# Designing a minibinder for an Opitutaceae cytochrome c domain

The target is a cytochrome c domain-containing protein from unclassified Opitutaceae.

Target sequence: MKVSSSLLLASAGLLCLSSVSFADQAQEKAKENWTKMCARCHAADGTGNTKVGKKLNVKDYTSADAQAKMTDDEMLKSVLEGVKDDNGKEKMQPYKEKLTEAEAKDLVALIRSMKK

Starting binder sequence: SEKEELLRAIKEQVKEMVKEEGIDDEEELAEIVIDFIFVFMGEDYKEKAKEEAKRIIKEIIKELN

Backbone model:
């Protein structure tokens, strides 16, 4: 039974596949996170054209003017720390316990891509 | 009790939307209630959200009659 050496050769092939798909995996994960956590309020396209989004007055991320008014750091902080209204009540829940900082940065990049 | 207060606030919000927008489709109403529950109570509440939405919708229909 001579199977040990064959298994070592197979692992080299897995490393190649990992490097080829790295950027695609990050983008797909950002889209999944958007769908699970954000789209119910912000819509899939980022317009905020949902019943909840209109009620909460969320921004239209397809607007170049709206995106120009926000820095990446402000957007990242909003995702991780949440947003409160003028009365101190939560407008958007914080996601720092559900997302890593890298995943939140990937969401910011996804949001930037929604600009028309 | 905090959860119940939040669910009661969601019910009143949706009831107001029904009156203002004339929403009469129960599937649309259920999606709206579930979306509010998800936004304020989180994704982890997903399975309970269906049951809570059914209860909230029944209460809204009863109260608007």

All structures and binding effects described here come from computer prediction, not from experiments.

## The binder's second helix

What does D35Y, in the binder's helix 2, do?

Result: The mutant ranks lower. Neither it nor the starting design is placed reliably on the target, so contacts cannot explain the difference.

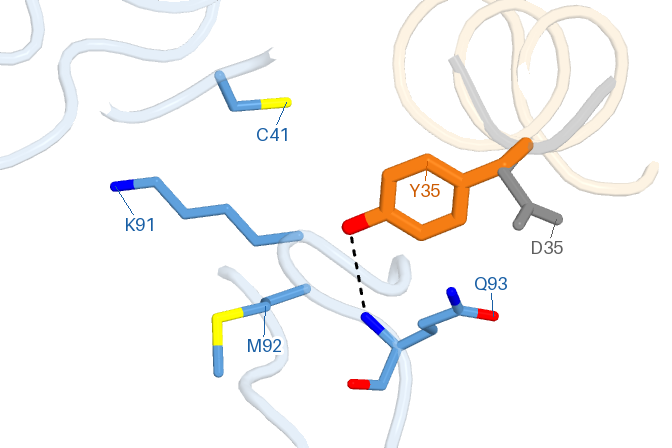
D35Y near target C41, K91, M92 and Q93, with the old binder laid onto the new pose (old side chain gray, new orange, target residues blue). Each close-up shows one of several predicted models, with close polar atoms joined by dashes; the discussion ignores those that don't recur across predictions.

How does E28M+F36L+F38V+G42S, in helix 2 and the following loop, fare?

Result: The calculation disfavors it. The binding position stays uncertain, and no single substitution can be blamed.

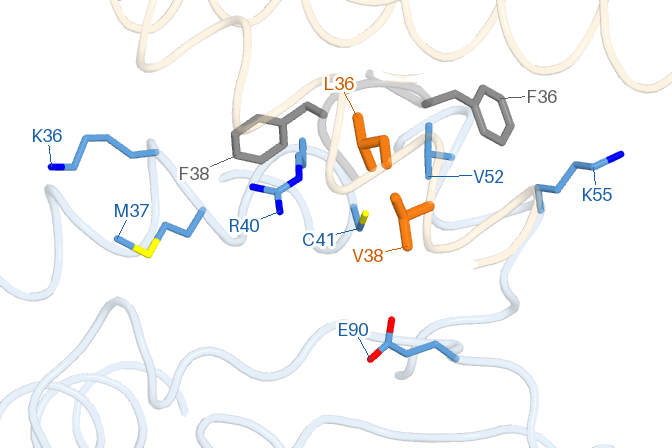
F36L and F38V with target residues including R40, V52 and K55.

What about F38L alone?

Result: The modelled interface improves, and this mutant becomes the running best. The binder now docks convincingly, with L38 against the target's R40. Leucine may fit arginine's hydrocarbon stem better than a rigid ring does.

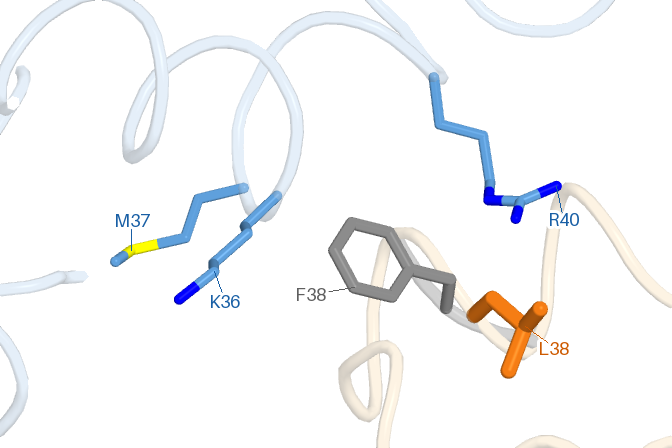
F38L beside target K36, M37 and R40.

What follows from I32F+F36M, both in helix 2?

Result: Predicted binding is much weaker. I32 had rested against the target's K51, and F36 against V52 and K55; now the placement is unreliable. Added bulk at 32, the lost ring at 36, or both could be responsible.

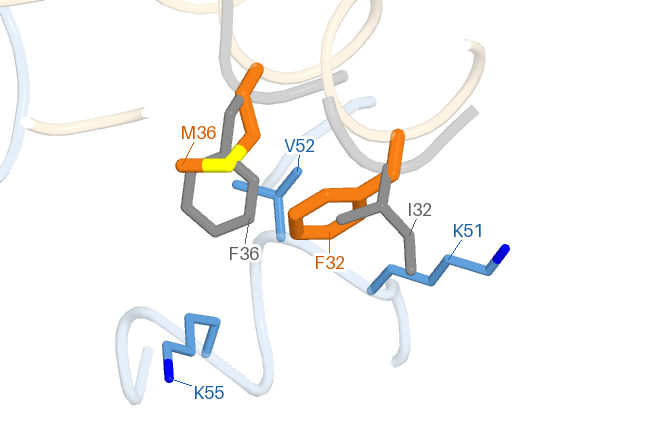
I32F and F36M near target K51, V52 and K55.

How does V39L, further along helix 2, compare?

Result: It ranks far lower, and the docking becomes uncertain. V39 nestles among the target's R40, C41 and V52, with a backbone hydrogen bond to Q93. That space probably cannot accommodate the longer leucine.

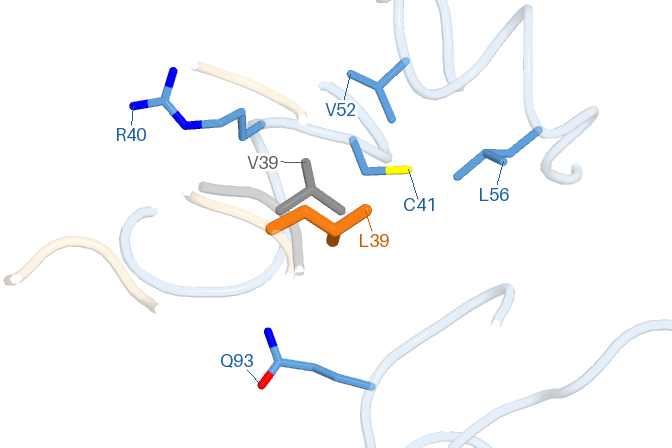
V39L laid onto the earlier design's pose, with target R40, C41, V52, L56 and Q93.

What does D35E change?

Result: Predicted binding is weaker. D35 lies against the target's R40 and forms a salt bridge with it. Glutamate keeps the charge, yet this mutant has no dependable binding position.

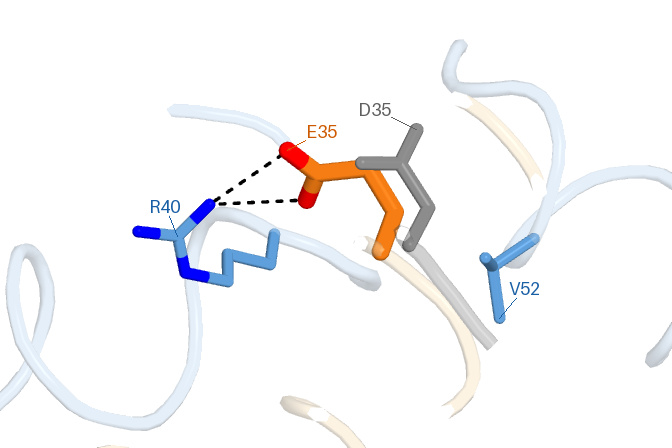
D35E near target R40 and V52.

## Helix 1 and the neighboring helix 2 face

What is the effect of L6R, early in helix 1?

Result: The calculation favors it, making it the running best. L6 had no lasting contact with the target, whereas R6 forms a salt bridge with the target's E90. Arginine's reach and positive charge plausibly suit this acidic loop residue.

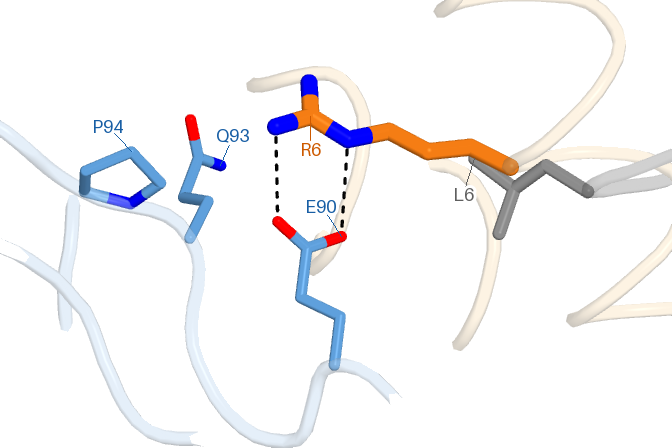
L6R with target E90, Q93 and P94.

How does D35E fare with R6 present?

Result: It ranks lower. E35 keeps the aspartate's salt bridge to the target's R40 and adds packing against it, so the contacts do not explain the decline.

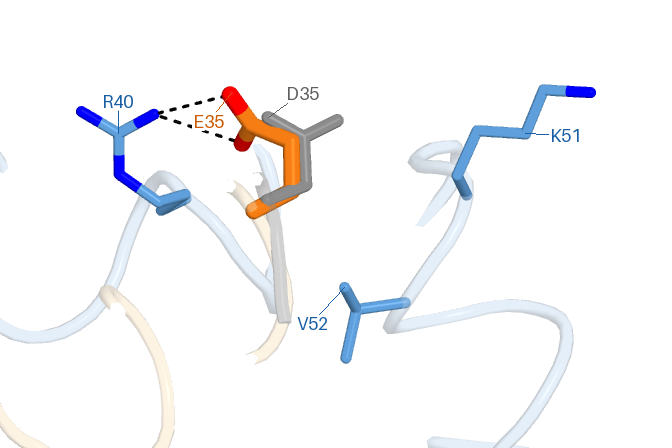
D35E with target R40, K51 and V52.

What happens with F36Y in helix 2?

Result: The modelled interface deteriorates. F36 touches both V52 and K55 of the target, but Y36 retains only V52. The added hydroxyl may shift the ring away from lysine's stem.

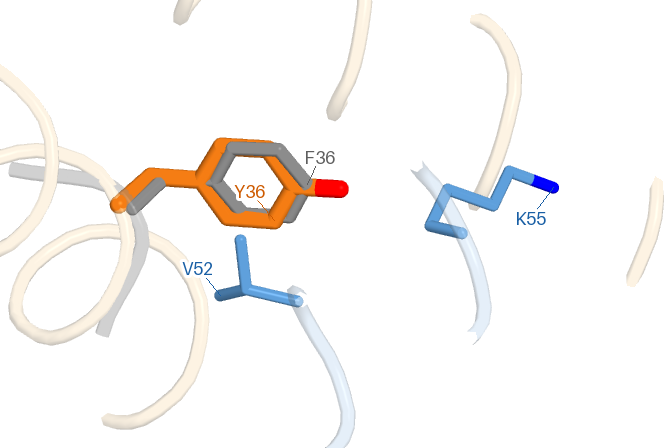
F36Y beside target V52 and K55.

What does E12D do in helix 1?

Result: The ranking is essentially unchanged, and E12 stays. Neither acid makes a persistent target contact here, which probably explains the indifference.

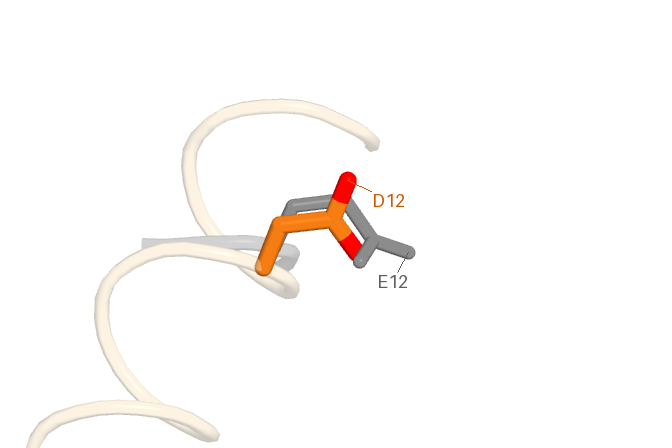
E12D, with no target residue near enough to draw.

## The central side chains and their surroundings

How does D24E+F40L+K54R+I57A, spanning a loop and helices 2 and 3, compare?

Result: Predicted binding is far weaker. The binder's F40 lies against target L56, E90 and K91 and makes a backbone hydrogen bond to Q93; L40 only grazes these four. The other positions make no lasting target contact before or after. Losing the broad ring is a likely cause, although it is not isolated, and I57A could also loosen the binder's own fold.

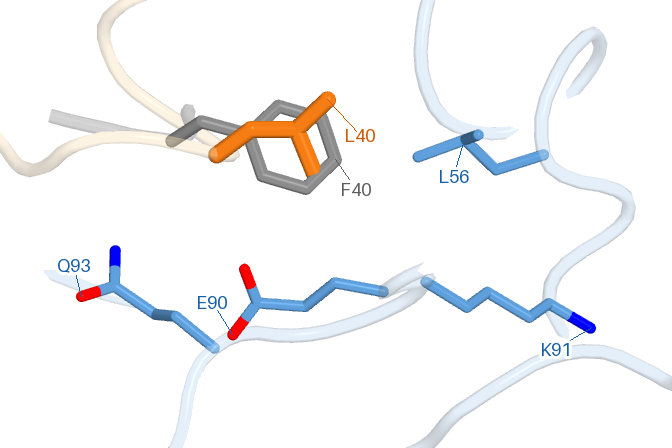
F40L among target L56, E90, K91 and Q93.

What comes of E16K+I32V+V39L+E43Q, spread over all three helices?

Result: The calculation strongly disfavors it, and the docking is no longer reliable. Previously, E16 and E43 formed salt bridges with the target's K55 and R40, I32 brushed K51, and V39 sat among R40, C41 and V52. Reversing one charge and removing another could hurt, but V39L alone caused a large drop earlier and may suffice.

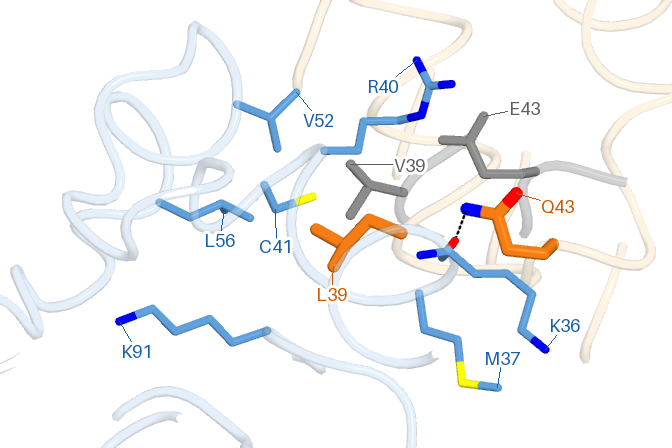
V39L and E43Q with target residues including R40, C41 and V52.

What about L38Q in helix 2?

Result: This mutant ranks lower. Like leucine, glutamine lies against the target's R40, and it adds a hydrogen bond. That bond may not repay the cost of stripping water from a polar group.

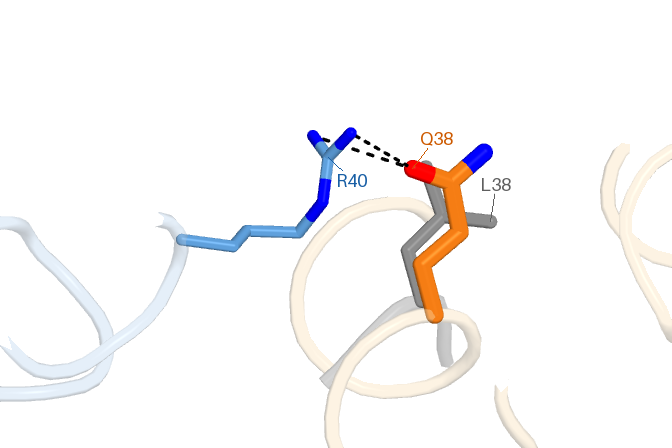
L38Q beside target R40.

How does F36I fare?

Result: The modelled interface deteriorates sharply, leaving the binder's position uncertain. Isoleucine is hydrophobic too, but its short, branched shape probably cannot span the target's V52 and K55 as phenylalanine does.

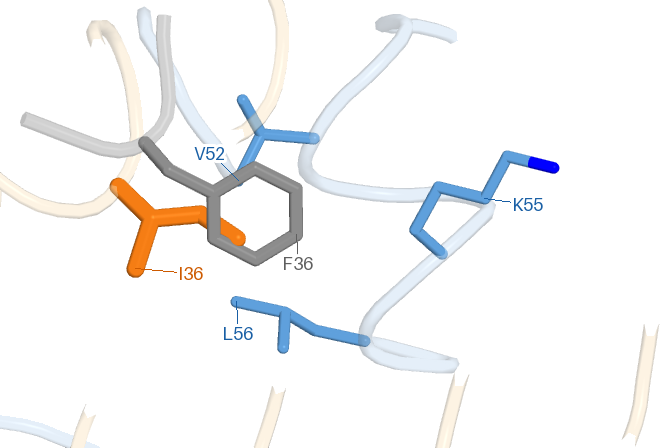
F36I near target V52, K55 and L56.

## The target's loop and the interface rim

What does Q13Y+D35E, in helices 1 and 2, do?

Result: Predicted binding is stronger, and both substitutions enter the running best. Q13 only skimmed the target's K55 and L56. Y13 settles against both and K89, and hydrogen-bonds to D85 and the E90 backbone. E35 keeps the R40 salt bridge and adds packing. The binder's R6, E12 and E16 also gain packing against target E90, K89 and K55, respectively.

Because D35E alone ranks lower on this same background, tyrosine probably drives the gain, perhaps by combining a flat packing surface with a hydrogen-bonding tip. Q13Y is not tested alone, however.

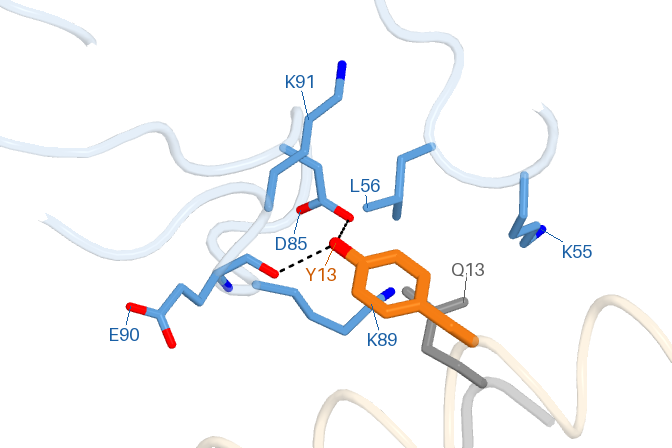
Q13Y with target K55, L56, D85, K89, E90 and K91.

What follows from A9T+M41L+D44E+E51A, across the three helices?

Result: The mutant ranks higher and becomes the running best. A9 rested against the target's K89, while T9 only brushes K89 and E90. E44 gains a faint contact with target K98, and binder positions 41 and 51 still lack lasting target contacts. These contacts do not explain the gain, and no substitution can be singled out.

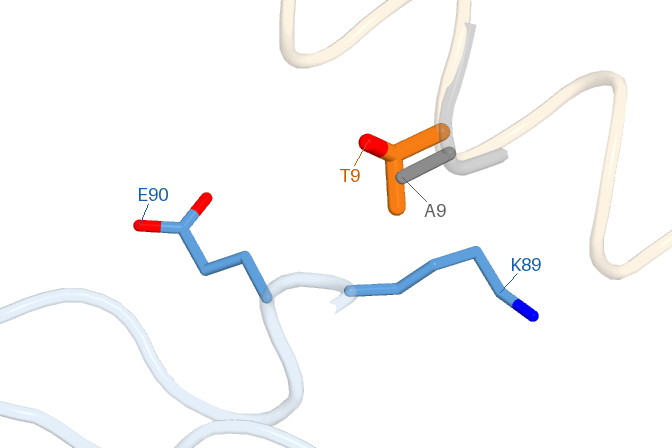
A9T near target K89 and E90.

What is the effect of E31S in helix 2?

Result: Predicted binding is about the same, so E31 stays. Its salt bridge with the target's K51 becomes a hydrogen bond from serine, suggesting that either polar contact serves.

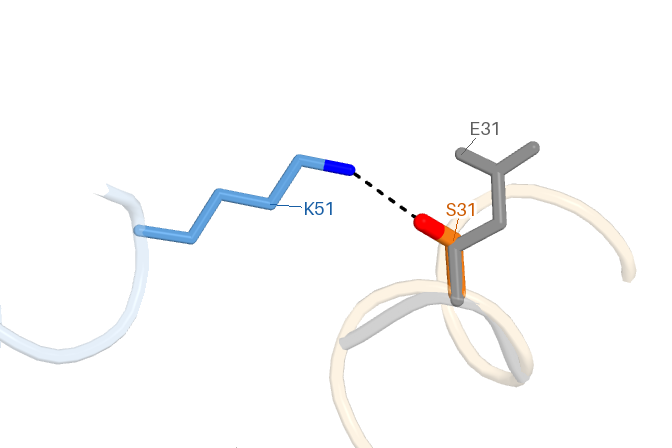
E31S beside target K51.

## The whole interface

The best design carries L6R+A9T+Q13Y+D35E+F38L+M41L+D44E+E51A. It ranks far higher than the start, and its interface is predicted with confidence.

Final binder sequence: SEKEERLRTIKEYVKEMVKEEGIDDEEELAEIVIEFILVFLGEEYKEKAKAEAKRIIKEIIKELN

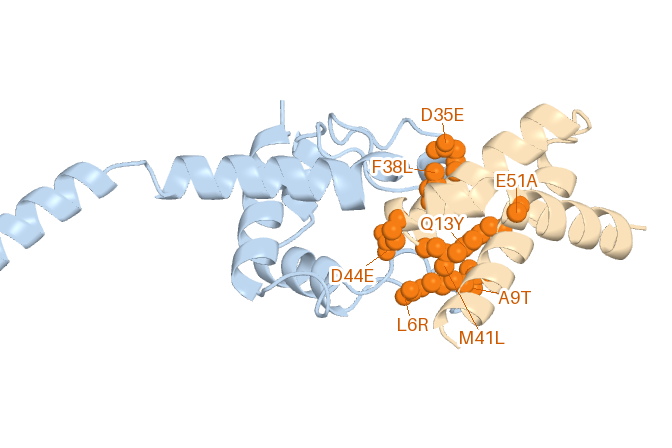
The final complex, with the target pale blue, the binder pale orange and side chains that differ from the start as orange spheres.

## What this target wants from a binder

The predictions favor closely fitted hydrophobic side chains on binder helix 2: leucine at 38 against target R40, compact valine at 39 among R40, C41 and V52, and phenylalanine at 36 across V52 and K55. Phenylalanine at 40 covers target L56, E90 and K91, though its replacement is tested only alongside other substitutions.

On helix 1, they favor arginine at 6, paired with target E90, and apparently tyrosine at 13, linking the target's K55 and L56 to its D85–E90 loop. Binder E12 and M17 add packing against target K89 and K55, respectively.

Around this center, binder acids meet the target's positive charges: E16 pairs with K55 and K89, E20 with K55, E31 with K51, and E35 and E43 with R40. Position 31 also accepts serine, and glutamate at 35 has no demonstrated advantage over aspartate.

The calculations argue against leucine at binder position 39, tyrosine or isoleucine at 36, phenylalanine or glutamine at 38, and tyrosine at 35. Even a conservative substitution, or one that adds a hydrogen bond, can weaken predicted binding at these positions.